Side-chain changes in a minibinder against a RelE/ParE family toxin

Target, a type II toxin-antitoxin system RelE/ParE family toxin from the Telluria group: MVRWSLAAAKLLAQTLEHIDTQDPGTALIIMQRVQSALDLIVLHPALGTPTTRPGIRWFAIPKTGHLIEYRAGKTGITVTRWARQARRRKG

Starting binder, 94 residues: MSKVEIQVFAHVDGNKLLVLIIVNGEISLEKLEELLFKILDKVKEEFEEEMKELGISSGKVKVFVPTKVKNTDKIAKKIKEKFGFKARFFPSNQ

The predicted pose of the binder on its target:
């Protein structure tokens, strides 16, 4: 099961509305990619990269320009952050 | 037996009310419609005064709905007619 924190949900809703206003087809594609990533993370909670905060991992969602941070629990995961993926400055 | 779990997030963003509703679990189309109407009744009541004060007349609803639920377009049309909110449905795998 996947739950969302208030902070992550607000940012997701803002992102979706912005994209949906400009390109409704892209909003659907992005959410399909988000759902696919969440399915993988539910099955493999250690898939994301650890952060400095205990129990929090991050995962860049392919082809969306966004990442999530999440905490894995006994019955599923909680998405704690939704953010635009930072560009690499080195390399 | 699995239960339906719902998260509802609503806030004013600029000149719109944004509502995100996440539906997890199994639900029929008829029960989904009933649930969403109850949720949106409460959201509209809760935000009515703030929307009036800020001159906001539009709301946008995003609904994450289990992929087994089909034909949500009819619900979106009814939501627009009753609440004046534009609803989009996004399939969810759980």
């Amino acid at each position: 099961m996947v739950r969302w924190s208030l902070a992550a949900a607000k940012l997701l809703a803002q992102t979706l509305e912005h994209i949906d206003t400009q390109d409704p087809g892209t909003a659907l594609i992005i959410m399909q990619r988000v759902q696919s990533a969440l399915d993988l993370i539910v099955l493999h909670p250690a898939l994301g990269t650890p952060t400095t905060r205990p129990g929090i991992r991050w995962f860049a969602i392919p082809k969306t320009g966004h990442l999530i941070e999440y905490r894995a629990g006994k019955t599923g995961i909680t998405v704690t952050r939704w953010a635009r993926q930072a560009r690499r400055r080195k390399g | 037996m699995s239960k339906v779990e719902i998260q509802v997030f609503a806030h004013v963003d600029g000149n719109k009310l944004l509502v995100l509703i996440i539906v997890n679990g199994e639900i029929s189309l008829e029960k989904l419609e009933e649930l969403l109407f109850k949720i949106l009744d409460k959201v509209k009541e809760e935000f009515e005064e703030e929307m009036k004060e800020l001159g906001i007349s539009s709301g946008k609803v995003k609904v994450f709905v289990p992929t087994k639920v089909k034909n949500t377009d009819k619900i979106a049309k009814k939501i627009k007619e009753k609440f004046g909110f534009k609803a989009r449905f996004f399939p969810s795998n759980q």

The site comprises the target's N-terminal strand, M1 to W4, and two helical stretches beyond it. These offer nonpolar side chains (A9, L12, A13, L16, L28, M31) alongside polar and charged ones (K10, Q14, E17, D20, Q35, D39). The binder meets them with four strands and nearby loops. All structures and outcomes here are computed rather than measured, and real binding may differ.

1. The first variant combines F9W and F89L. Binder F9, in strand 1, lies against target W4, S5, L6 and A9, while F89, in strand 4, grazes target L28. It ranks far worse than the start. The binder shifts, W9 trades target W4 and S5 for K10 and A13, and L89 makes no lasting contact. The larger ring may fit poorly, but either change could be responsible.

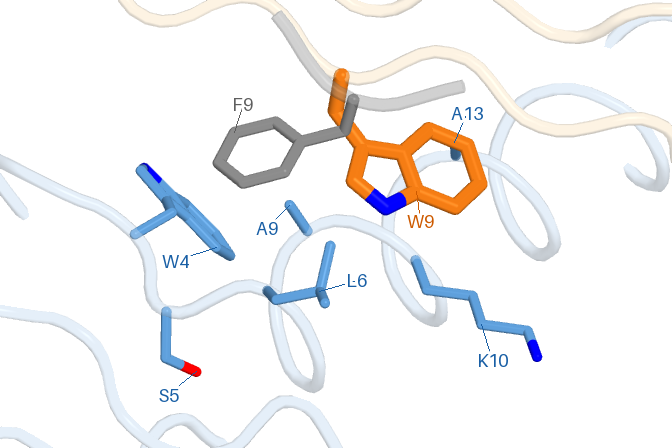
F9W beside target W4, L6, A9 and A13, with the old side chain gray, the new one orange and target residues blue. Only one of the repeated predictions is pictured each time, with dashes for its possible hydrogen bonds; the text goes by what most predictions agree on, which may be fewer bonds.

2. F9L is paired with S92A, which removes a loop hydroxyl that hydrogen-bonds to target Q35. Computed binding goes down sharply. No reliable pose emerges, so the loss of the ring cannot be separated from the loss of the hydrogen bond.

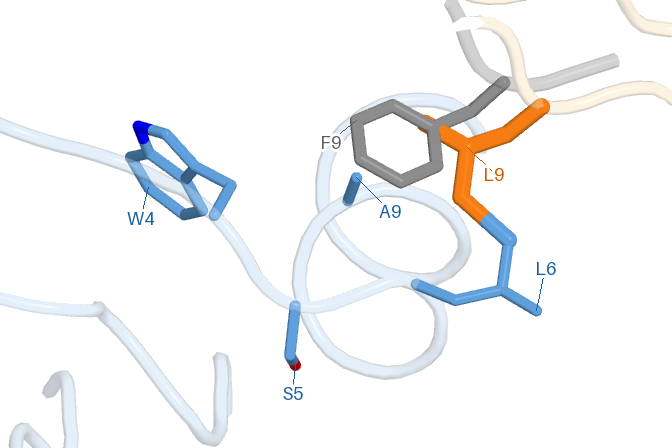
F9L with target W4, S5, L6 and A9.

3. K62R alters a strand 3 lysine that forms salt bridges with target E17 and D20. The variant is a much poorer predicted binder. Arginine keeps both bridges and reaches target L16, but binder H11 and L18 lose target Q14, and F90 loses target A27. The bulkier guanidinium group may nudge the sheet out of place despite conserving the charge.

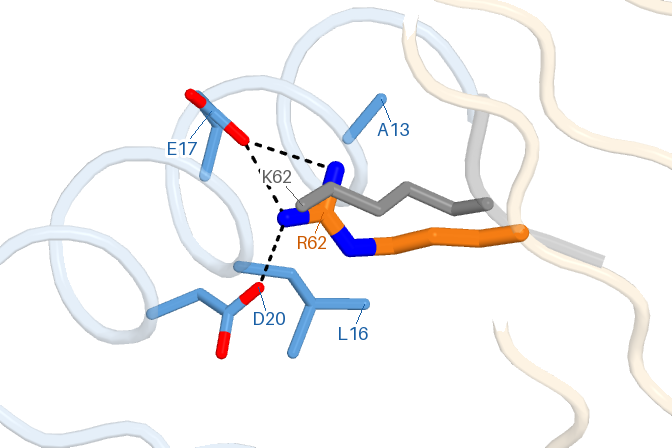
K62R with target A13, L16, E17 and D20.

4. F89M, made alone, replaces the ring that grazes target L28. It is predicted to destabilize the complex greatly. M89 has no steady partner on the target, and distant binder residues lose their hold on target Q14 and E17. F89 probably supports the binder's own structure, which could also account for variant 1.

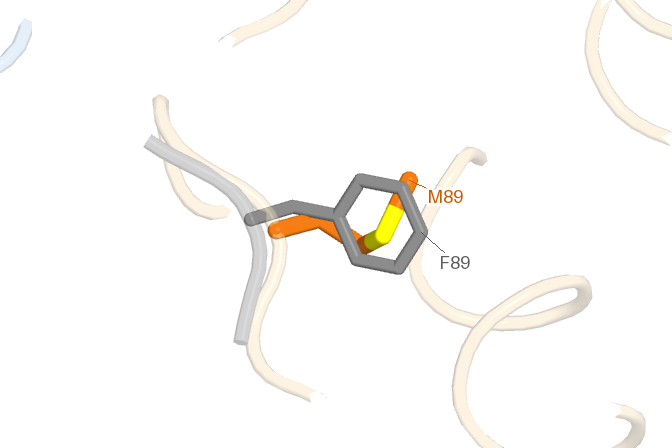
F89M, with the old binder superimposed on the new pose and no target residue near enough to show.

5. H11Y and K60R change a strand 1 histidine that touches target K10 and hydrogen-bonds to Q14, and a loop lysine paired with target E17. The modelled interaction gets weaker. R60 keeps the salt bridge, while Y11 bonds to the backbone of target K10 instead of Q14. Binder D13 and L18 each lose a contact, suggesting that one or both larger side chains disturb the local fit.

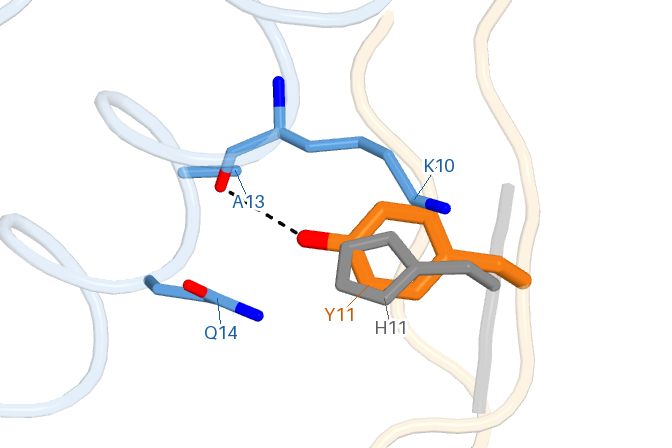
H11Y with target K10, A13 and Q14.

6. K38E and K74E reverse two charges in the binder's helices, where neither lysine steadily touches the target. This variant ranks better and becomes the current lead. The glutamates make no lasting contact either, and although binder L20 gains target A13, contacts do not readily explain the result. A more negative binder may suit this target, which is basic overall.

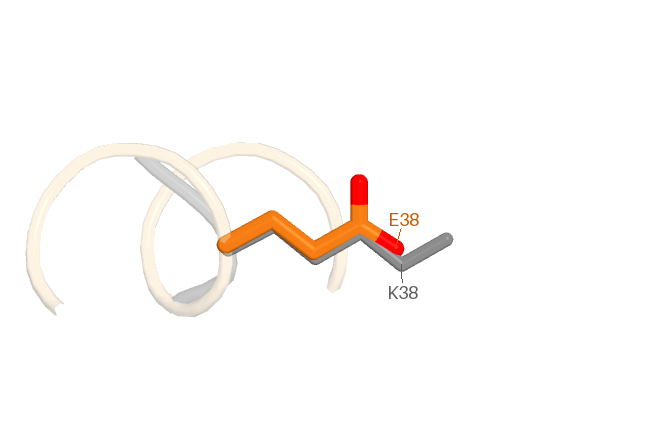
K38E, with no target residue near enough to show.

7. P66L replaces a strand 3 proline that has no regular contact with the target. Computed binding goes up, and the current lead now carries K38E, K74E and P66L. Leucine packs against target M31, and binder L18 and L20 reach target A13 and L12, though K60 gives up its salt bridge. The gain plausibly comes from covering the nonpolar methionine and from restoring a backbone NH to the strand.

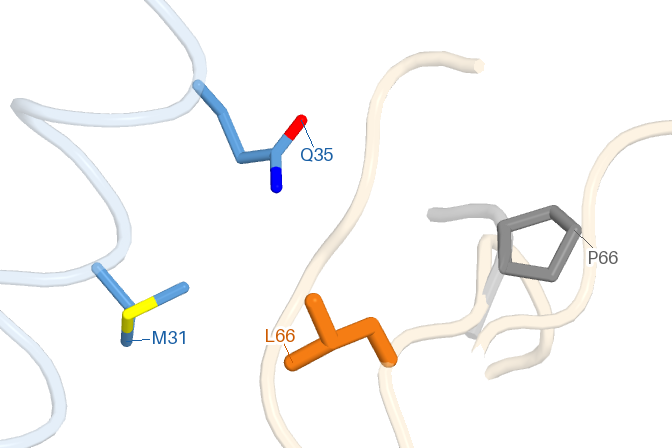
P66L with target M31 and Q35, the old binder superimposed on the new pose.

8. F9Y adds a hydroxyl to the ring beside target W4, and L20F enlarges a strand 2 residue resting on target A9 and L12. The variant ranks far below the current lead. Y9 hydrogen-bonds to the backbone of target W4 and F20 adds target A13, but binder H11 loses its bond to target Q14. Two enlarged side chains around target A9 may crowd the surface.

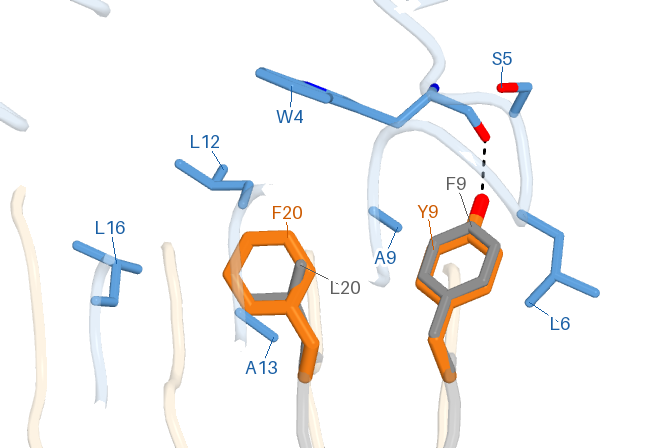
F9Y and L20F with target W4, L6, A9, L12 and A13.

9. E5I changes a strand 1 glutamate that touches target M1 and forms a salt bridge with R3. Computed binding is essentially unchanged, and the current lead stays. Isoleucine keeps only the M1 contact, so the bridge probably contributes little, or nonpolar packing makes up for it.

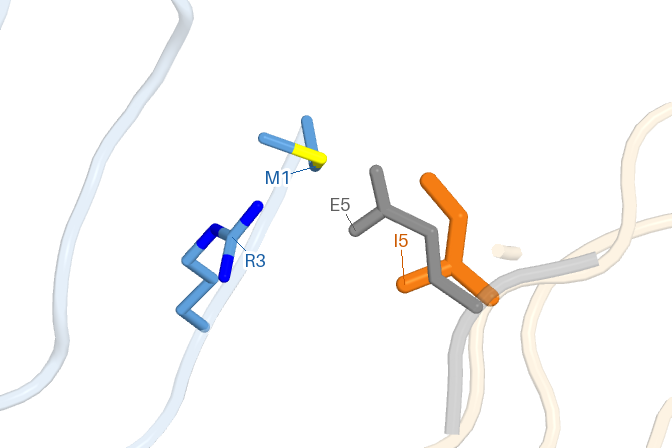
E5I with target M1 and R3.

10. L18F and N93D alter a strand 2 leucine lying across target A13, Q14 and E17, and a loop asparagine hydrogen-bonded to target D39. The modelled interaction gets much weaker. F18 retains only E17, its neighbors lose contacts, and D93 merely brushes target Q32 and D39. The ring may be too bulky, the new carboxylate may repel D39, or both.

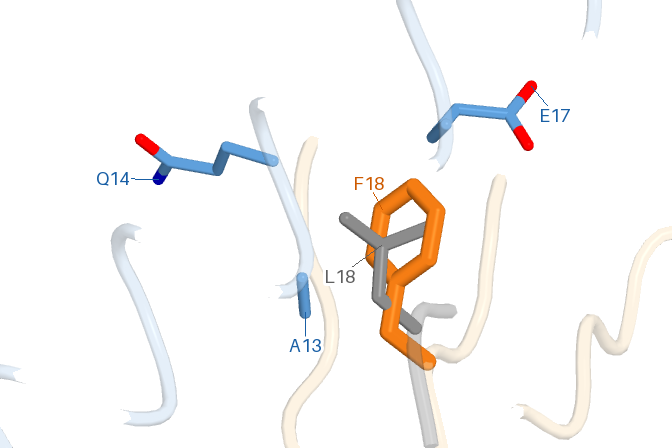
L18F with target A13, Q14 and E17.

11. F9L returns, now with F90R. Binder F90, in strand 4, covers target L16, A27, L28 and M31. The pair is predicted to destabilize the complex severely. L9 touches only target A9 and K10, while R90 leaves the nonpolar patch for target Q32. A charged group is probably unsuited to that patch, though F9L may share the cost.

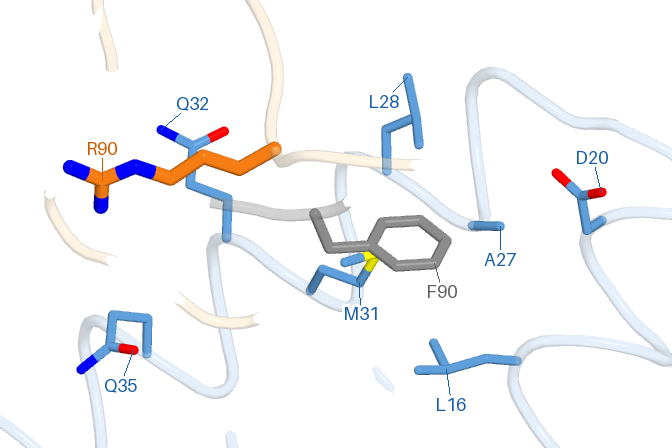
F90R with target L16, A27, L28, M31 and Q32.

12. F90P and N93F replace that same ring and the asparagine bonded to target D39. The variant ranks level with the current lead and is not kept. P90 holds only target M31, and F93 skims target Q32. Neither the ring nor the hydrogen bond appears essential, although the changes could offset each other.

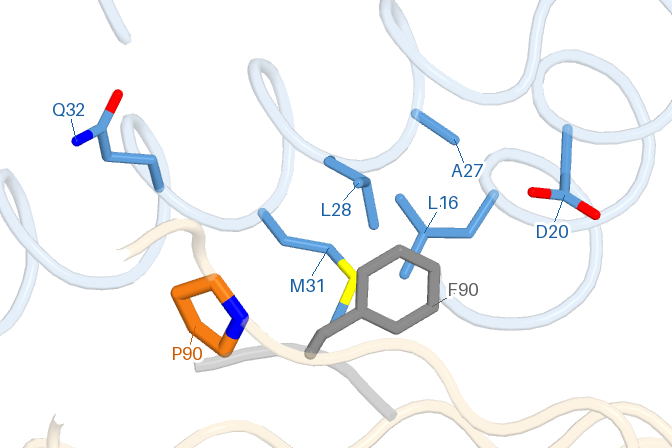
F90P with target L16, A27, L28 and M31.

13. F9E, on its own, puts an acid in place of the ring on target W4, S5, L6 and A9. Computed binding holds steady, so the current lead remains. E9 lies against target L6, A9 and K10, where the nearby positive charge may compensate for lost packing. Position 9 apparently need not be aromatic.

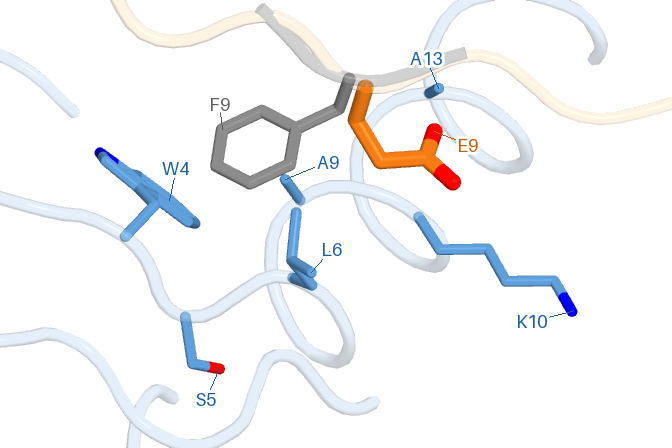
F9E with target W4, L6, A9 and K10.

14. L35I changes a helix 1 residue with no steady target contact. The variant is neither a better nor a poorer predicted binder, and is set aside. Isoleucine also stays clear of the target, and presumably serves the fold equally well.

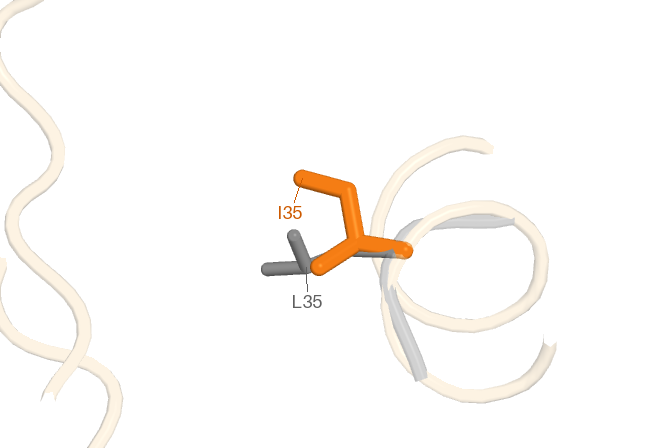
L35I, with no target residue near enough to show.

15. Q7H and F64Q replace a strand 1 glutamine that touches target R3 and bonds to the W4 backbone, and a strand 3 ring on target L16 and E17. The ranking hardly moves, and neither change is kept. H7 retains only R3, while Q64 packs against target A13 and L16 and bonds to the A13 backbone. One hydrogen bond may make up for the other.

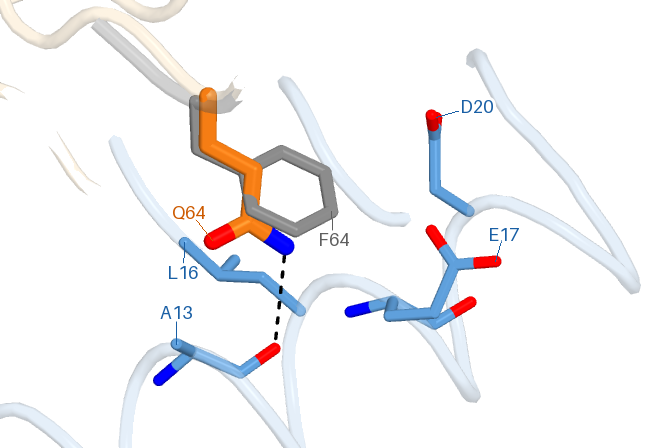
F64Q with target A13, L16, E17 and D20.

16. F9I alone substitutes a branched side chain for the ring on target W4 through L6 and A9. The modelled interaction is about as strong as that of the current lead, which stays. I9 keeps only L6 and A9. Together with F9E, this suggests that the accompanying changes mattered in the earlier losses at this position, though tryptophan, leucine and tyrosine are never tested alone.

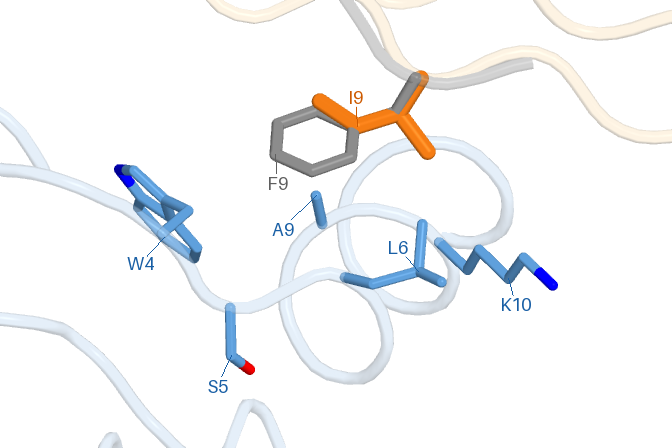
F9I with target W4, S5, L6 and A9.

17. H11F removes the histidine that bonds to target Q14, and A87V enlarges a strand 4 residue with no steady target contact. Computed binding stays about the same, and the variant is not adopted. F11 packs against target K10, A13 and Q14, binder D13 takes up a hydrogen bond to Q14, and V87 remains out of contact. The histidine's bond, lost in several poorer variants, therefore seems replaceable.

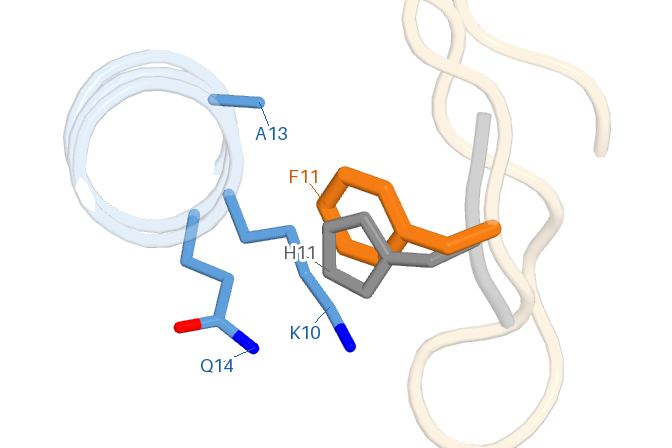
H11F with target K10, A13 and Q14.

The best design is variant 7, carrying K38E, P66L and K74E. It ranks far better than the start, and its interface is predicted with confidence.

Final binder: MSKVEIQVFAHVDGNKLLVLIIVNGEISLEKLEELLFEILDKVKEEFEEEMKELGISSGKVKVFVLTKVKNTDEIAKKIKEKFGFKARFFPSNQ

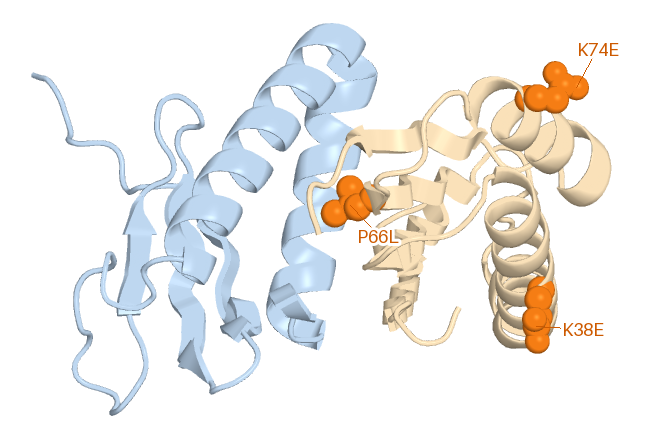
The final complex, with the target pale blue, the binder pale orange and the changed side chains as orange spheres.

The predictions favor a sheet that presents nonpolar side chains to the target's helices. Binder L18 and L20 cover target A9, L12 and A13, while F64 and F90 cover target L16 and its neighbors. Leucine at binder position 66, against target M31, is the only single change that improves computed binding. Polar groups complete the interface: binder Q7 and N24 bond to the backbone of the target's strand, K16 and R88 pair with target E17 and D20, and N93 and Q94 bond to target D39. Away from the site, the predictions favor glutamates at binder positions 38 and 74, tested as a pair.

Binder positions 5 and 9 accept some changes in chemistry without gain, as do 7, 11, 64, 90 and 93 in the combinations tried. The clearest changes to avoid are K62R and F89M, each costly alone. On the weaker evidence of paired changes, the predictions also disfavor larger rings at binder positions 9, 18 and 20, arginine at 90 over the nonpolar patch, and an acid at 93 facing target D39.